The target is a flavodoxin domain-containing protein from Ornithinibacillus caprae.

Target sequence: MFIENGGDLNTIIIYATKHGTVEKAVSLLKRNLKGNIIIANVNKHVPSLEIFDTVIIGGSIYYGKVQKELTQYMKKNSRLLLTKRLGLFLCAGHPNPQQRKIEMENAFPKEILEHALLTSSPT

Starting binder sequence: MSKEEIEEIVELVFSALEIAKAFGLIKDPRVALALFVRAVKQLIKSKEERIELLKSIIEHLEKKGFSKKDIDIYKKMLEKEEQ

Modelled complex:
């Protein structure tokens, strides 16, 4: 069996922001990530996950937590997310690596974090 | 655009590009970053805000251990804005 990659994988990047200017700037990232990549703000509209093979989820830490809308989204959609190639990230992580690990464990439901193929916390 | 919004944008982009490269969605995050910077600078009308963007990008590249040659591209952009 041969997999023809005539385009990129069907990928959605789900991010949480309450800043409209941040959302607008981030949408420009899609233009630089060729193919079938959709970027969605969880605070607005997230398309159905059924057509996506790869899901990347992340957000900023505010007051030690990610936005509750992101956590609620992951819990609501956990069954489907556990069938996907899943990547997770956090922005503005603590400079201490041990604290960043705690932030990841606090931000993502345990099943989601254990399923993820890739994780990143910036520093 | 506030300094906090600029920082959030930069951190998100670096995180997203890192994961995208790891999933094989992009070959060279340096090219994607350069194209992104060119596009987002057009959203930013204030000279001071464009300077803040470039400083944040340089800071992140240095922290991530990018080569001096790759970082110098943005340092030259910053010098031009400051003139």
């Amino acid at each position: 069996m041969f997999i023809e990659n005539g385009g990129d994988l069907n990928t959605i990047i789900i991010y949480a922001t309450k800043h409209g200017t941040v959302e607008k700037a981030v949408s420009l990232l899609k233009r630089n990530l060729k193919g079938n990549i959709i970027i969605a703000n969880v605070n607005k509209h997230v398309p159905s996950l059924e057509i996506f093979d790869t899901v990347i989820i992340g957000g900023s830490i505010y007051y030690g937590k990610v936005q509750k809308e992101l956590t609620q989204y992951m819990k609501k959609n956990s069954r489907l997310l556990l069938t996907k190639r899943l990547g997770l990230f956090l922005c503005a992580g603590h400079p201490n690596p041990q604290q960043r690990k705690i932030e990841m464990e606090n931000a993502f439901p345990k099943e989601i974090l254990e399923h993820a193929l890739l994780t990143s916390s910036p520093t | 655009m506030s300094k906090e919004e600029i920082e959030e944008i930069v951190e998100l982009v670096f995180s997203a590009l890192e994961i995208a490269k790891a999933f094989g969605l992009i070959k060279d995050p340096r090219v994607a970053l350069a194209l992104f910077v060119r596009a987002v600078k057009q959203l930013i009308k204030s000279k001071e805000e464009r300077i803040e963007l470039l400083k944040s990008i340089i800071e992140h590249l240095e922290k991530k251990g990018f080569s001096k040659k790759d970082i110098d591209i943005y340092k030259k952009m910053l010098e031009k804005e400051e003139q």

All structures and changes in binding described here come from computation, not experiment.

## Candidate 1: F23Y

Binder Phe23, in the first helix, packs against target Thr54, Ile56, Arg85, Leu86, Gly87, Leu117 and Leu118, and its backbone hydrogen-bonds to Arg85. With tyrosine here, predicted affinity falls, and the starting design remains the baseline. Tyr23 bonds to the target's Leu86 backbone but loses Ile56, Leu117 and the Arg85 bond. The added hydroxyl probably shifts the ring out of a close fit.

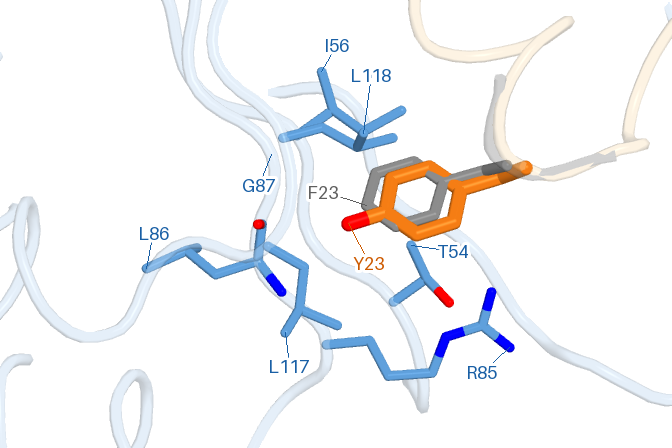
F23Y is shown among target residues including Thr54, Ile56, Leu86 and Leu118, with the old side chain gray, the new one orange and the target blue. Only one of the repeated predictions is pictured each time, with dashes for its possible hydrogen bonds; the text follows the consensus of the predictions, so the two can differ.

## Candidate 2: A22V

Ala22, in the binder's first helix, rests against target Leu118. Valine leaves predicted affinity essentially unchanged and is not kept. It touches the same leucine, while binder Phe23 loses contact with that residue, so the extra bulk may only redistribute the packing.

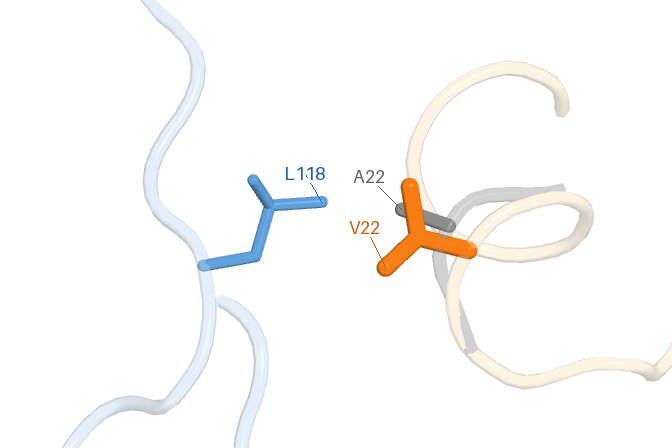
A22V is shown beside target Leu118.

## Candidate 3: E8A and L12Y

Both mutations lie in the first helix. Binder Glu8 hydrogen-bonds to target Thr17, His19 and Tyr62 and touches Val22, while binder Leu12 sits against target Tyr15, Val26, Phe89 and Cys91. Predicted affinity falls, and the baseline stands. The binder cannot be placed reliably, so its new contacts are unknown. Lost hydrogen bonds, crowding by tyrosine or both could be responsible.

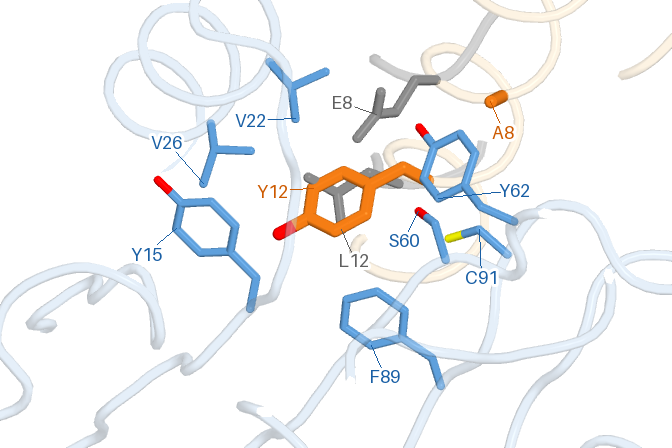
L12Y and E8A are shown with target Tyr15, Val22, Val26, Tyr62, Phe89 and Cys91.

## Candidate 4: F36W

Phe36, in the binder's second helix, contacts target Leu29. Tryptophan brings a large rise in predicted affinity, and this candidate becomes the baseline. Trp36 keeps Leu29, reaches Leu28 and hydrogen-bonds to the backbone of target Ala25. The indole ring likely suits this target helix because it combines a broad nonpolar face with an NH donor. Elsewhere, binder Leu25 gains a backbone bond to target Lys34, while binder Glu11 and Phe23 lose their bonds to target Ala92 and Arg85, respectively.

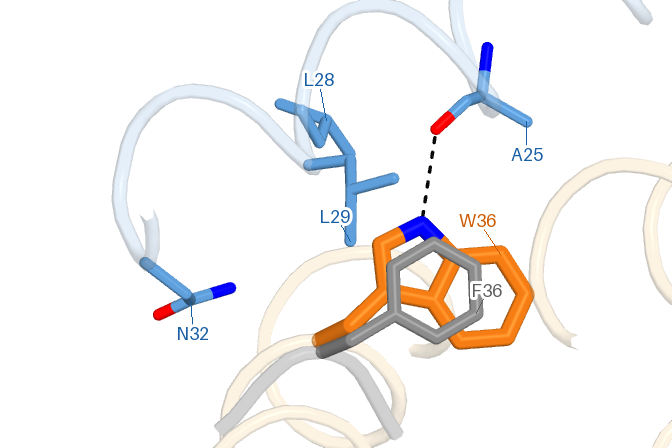
F36W is shown with target Ala25, Leu28, Leu29 and Asn32.

## Candidate 5: E18R

This mutation reverses the charge of Glu18, a first-helix binder residue that hydrogen-bonds to target Ser120. Predicted affinity falls, so glutamate stays. Arg18 only grazes target Ser120, Ser121 and Pro122. A carboxylate readily accepts a bond from a serine hydroxyl, and the longer arginine apparently finds no substitute for that interaction.

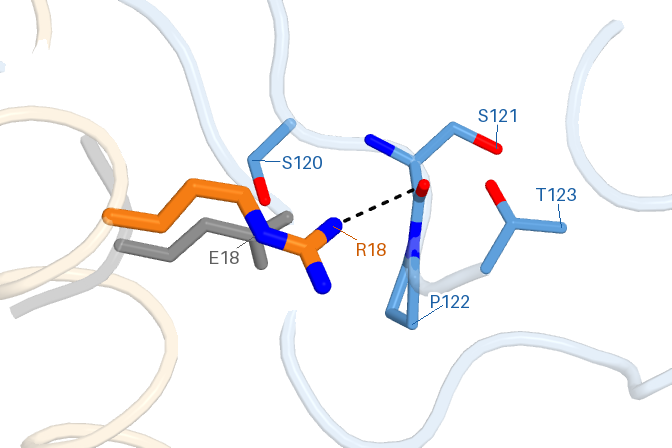
E18R is shown beside target Ser120, Ser121, Pro122 and Thr123.

## Candidate 6: F23W

Tryptophan replaces binder Phe23 in its site among target Thr54, Ile56, Arg85 to Gly87, Leu117 and Leu118. The result is a steep fall in predicted affinity, and the mutation is discarded. Trp23 retains most of these neighbors but loses Ile56. Binder Ile19 and Ala22 also part from target Leu118, and binder Leu25 loses its backbone bond to target Lys34. The larger ring seems to push the surrounding binder away from the target's strands.

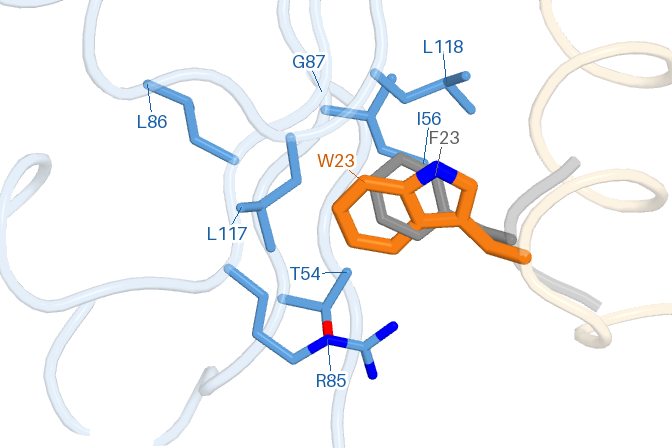
F23W is shown with target Thr54, Ile56, Arg85, Leu86, Gly87, Leu117 and Leu118.

## Candidate 7: S15Q

Binder Ser15, midway along the first helix, lies against target Phe89. Predicted affinity holds steady with glutamine, and the baseline is retained. Gln15 keeps Phe89, extends to target Cys91, Ser121 and Pro122, and hydrogen-bonds to Ser120 and the Leu90 backbone. These additions bring no net benefit, perhaps because immobilizing a flexible polar side chain and stripping away its water offsets them.

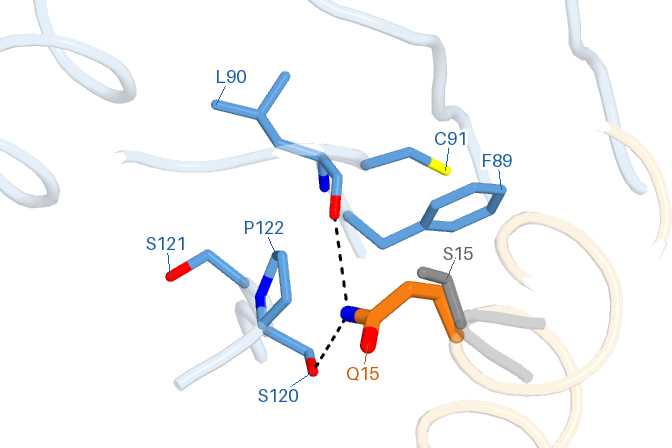
S15Q is shown with target Phe89, Leu90, Cys91, Ser120, Ser121 and Pro122.

## Candidate 8: E8W and F23T

In the current baseline, binder Glu8 bonds to target Thr17 and His19 and touches Val22. Binder Phe23 occupies the site lined by target Ile56, Leu118 and their neighbors. With both replaced, predicted affinity falls sharply, and neither mutation is carried forward. No dependable binding arrangement emerges. Removing a carboxylate at one end of the helix and an aromatic ring at the other plausibly weakens both anchors, but their effects cannot be separated.

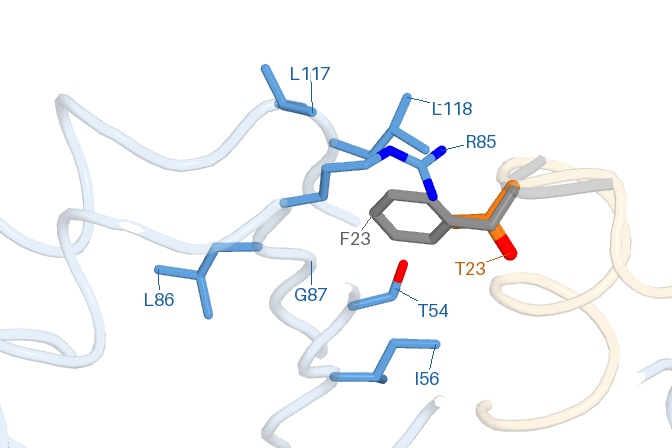
F23T is overlaid on the baseline's pose, among target residues including Thr54, Ile56, Arg85 and Leu118.

## Candidate 9: I9W and W36L

Ile9, in the binder's first helix, contacts target Val22 and Ala25. Trp36, in the second, covers target Leu28 and Leu29 and bonds to the Ala25 backbone. The pair produces a large fall in predicted affinity and is set aside. Trp9 touches only target Val22, while Leu36 meets Ala25 and Leu29 but loses Leu28 and the hydrogen bond. Losing the indole at position 36 is a likely contributor, given candidate 4, although added bulk at position 9 may also interfere.

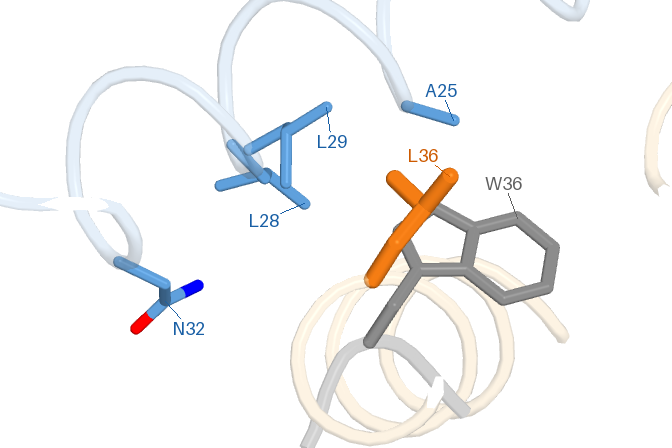
W36L is shown with target Ala25, Leu28, Leu29 and Asn32.

## Candidate 10: F23I

Isoleucine puts a branched aliphatic group in place of binder Phe23, whose ring spans target Thr54, Ile56, Arg85 to Gly87, Leu117 and Leu118. Predicted affinity falls, leaving the baseline as it is. Ile23 makes only marginal contact with Thr54, Ile56 and Leu118. Together with the tyrosine and tryptophan results, this suggests that the site depends on phenylalanine's size and shape as well as its nonpolar character.

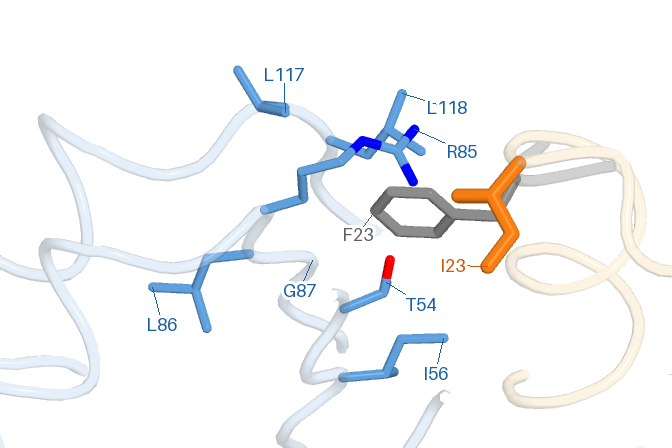
F23I is shown with target Thr54, Ile56, Arg85, Leu86, Gly87, Leu117 and Leu118.

## Candidate 11: E5R and A22Q

Near the start of the first helix, binder Glu5 lies against target His19 and Val22 and bonds to Thr21. Binder Ala22 touches target Leu118. There is no appreciable change in predicted affinity, and the pair is not adopted. Arg5 keeps the same packing and bonds to His19 instead of Thr21, while Gln22 still meets Leu118. Both positions appear tolerant, although opposing effects could be canceling.

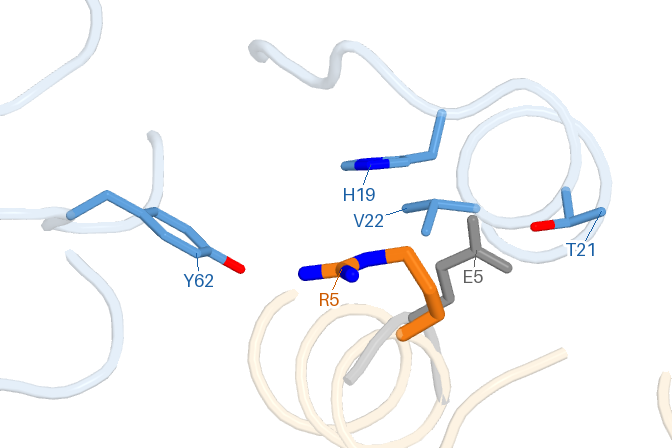
E5R is shown with target His19, Thr21, Val22 and Tyr62.

## Candidate 12: E8R

Arginine replaces binder Glu8, which bonds to target Thr17 and His19 and contacts Val22. Predicted affinity falls, and Glu8 is retained. Arg8 gives up these interactions and lies against target Tyr62, while binder Glu5 loses its hold on target Thr21 and Val22. This loop probably favors a hydrogen-bond acceptor, a role arginine's side chain cannot fill. The same loss may have contributed in candidates 3 and 8.

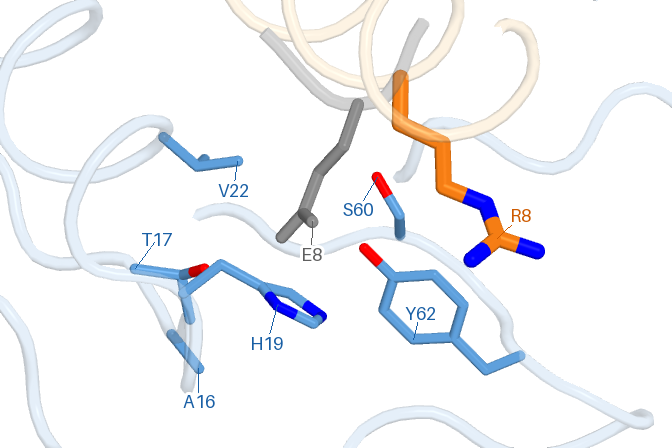
E8R is shown with target Ala16, Thr17, His19, Val22, Ser60 and Tyr62.

## Candidate 13: L12I and I26V

Binder Leu12 contacts target Tyr15, Val26, Phe89 and Cys91, and binder Ile26, in the loop between the helices, touches target Leu33. With these two conservative mutations, predicted affinity rises, and both enter the baseline. Ile12 keeps its neighbors except Cys91, the binder's new Val26 just brushes target Asn32 and Leu33, and binder Phe23 recovers its backbone bond to target Arg85. The binder may be seated better, but the contacts do not clearly explain the gain, and neither mutation can be credited alone.

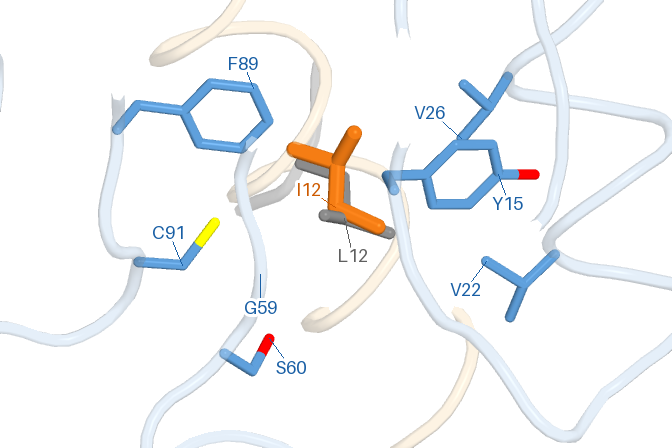
L12I is shown among target residues including Tyr15, Val22, Val26, Phe89 and Cys91.

## Candidate 14: L25A

Leu25, in the binder's connecting loop, touches target Thr11 and forms a backbone-to-backbone bond with target Lys34. Shortening it to alanine leaves predicted affinity about level, and leucine stays. The alanine still reaches Thr11, but the Lys34 bond disappears. New packing elsewhere, including binder Ala16 against target Ile13 and binder Ile19 against target Gly87, may compensate.

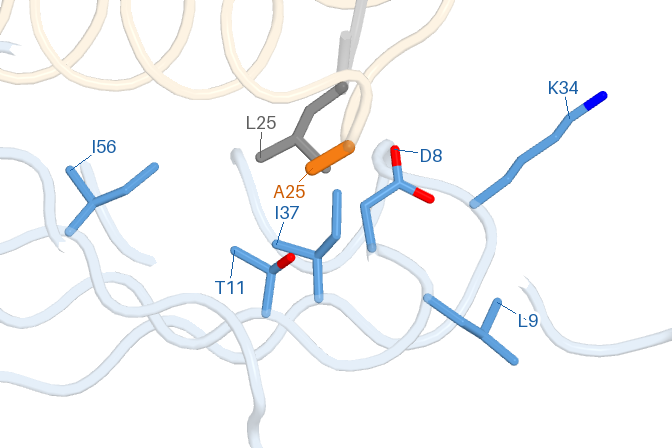
L25A is shown among target residues including Leu9, Thr11, Lys34 and Ile37.

## Candidate 15: S15G

Glycine removes the side chain of binder Ser15, which rests on target Phe89. Predicted affinity rises, making this the new baseline. Gly15 itself scarcely meets Phe89, but binder Ala16 now packs against it, and binder Ile19 gains target Gly87 and Leu88. Binder Glu5 loses its bond to target Thr21. Although glycine usually destabilizes helices, here it may let the helix settle closer to the target strand. Since glutamine was tolerated, the benefit probably reflects closer packing by the neighbors more than relief of a clash.

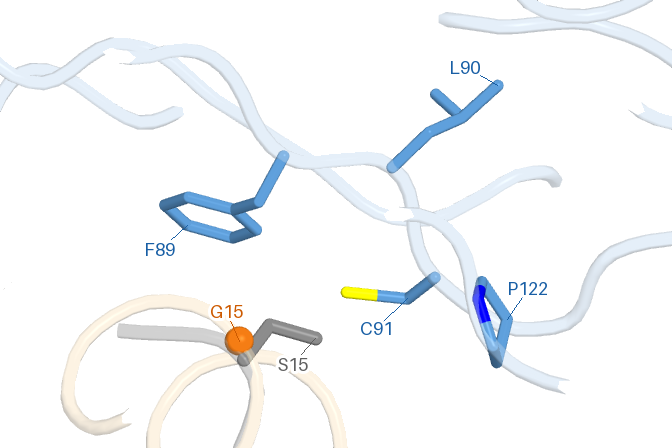
S15G is shown with target Phe89, Leu90, Cys91 and Pro122.

## Candidate 16: I19L and F23N

Binder Ile19 lies across target Ile56, Gly87, Leu88, Phe89, Leu118 and Thr119. A helical turn away, binder Phe23 fills its site around target Thr54, Ile56 and Leu118 and bonds to Arg85. Predicted affinity falls steeply, and the baseline is kept. Leu19 loses only Thr119, whereas Asn23 has a hydrogen bond to Arg85 but none of the ring's packing. The vacated site is the likelier cause, though I19L is not tested alone.

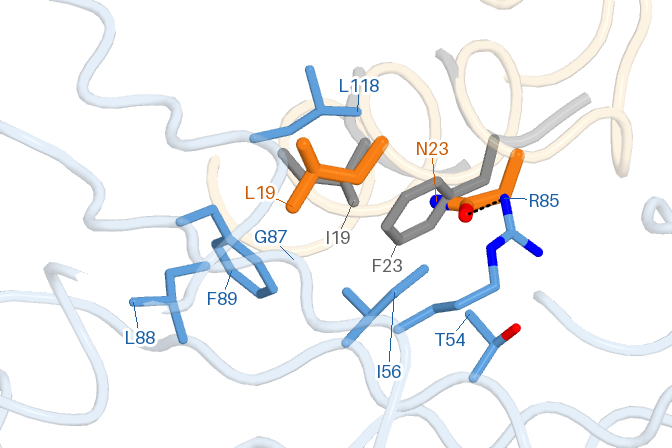
I19L and F23N are shown with target Thr54, Ile56, Arg85, Gly87, Leu88, Phe89 and Leu118.

## Final design and target preferences

The best design is candidate 15, which carries F36W, L12I, I26V and S15G. Its predicted affinity is far above that of the starting binder, and its interface is modeled with confidence.

Final binder sequence: MSKEEIEEIVEIVFGALEIAKAFGLVKDPRVALALWVRAVKQLIKSKEERIELLKSIIEHLEKKGFSKKDIDIYKKMLEKEEQ

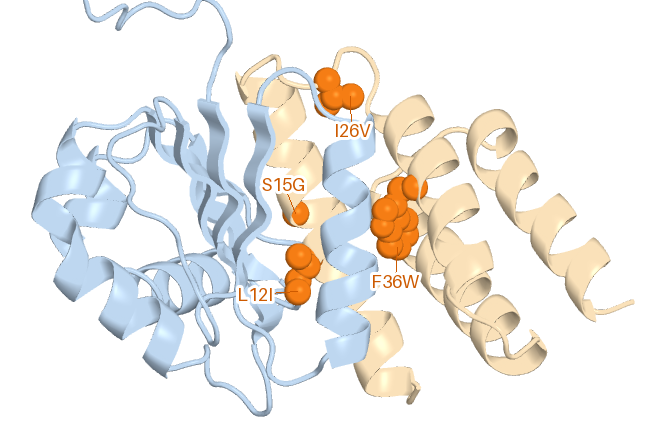
The final complex is shown with the target pale blue, the binder pale orange and the side chains that differ from the start as orange spheres.

The predictions favor a largely nonpolar interface with aromatic anchors on both binder helices. Position 23 needs phenylalanine against the target's strands, since larger, smaller and more polar replacements all appear in candidates with lower predicted affinity. Position 36 does best with tryptophan, which covers target Leu28 and Leu29 and bonds to the Ala25 backbone. Between these anchors, binder Ile12 and Ile19 supply aliphatic packing around target Phe89, and glycine is preferred at position 15. Valine at binder position 26 is supported only in combination with Ile12.

Among polar contacts, the predictions favor glutamate at binder position 8, facing the target's Thr17 and Tyr62 loops, and at position 18, facing target Ser120. Arginine is best avoided at both. Large aromatics at binder positions 8, 9 and 12 also look unfavorable, though each is tested only alongside another mutation. Binder positions 5, 22 and 25 appear more permissive. Additional hydrogen bonds alone do not reliably raise predicted affinity, and the strongest candidates preserve the close nonpolar fit.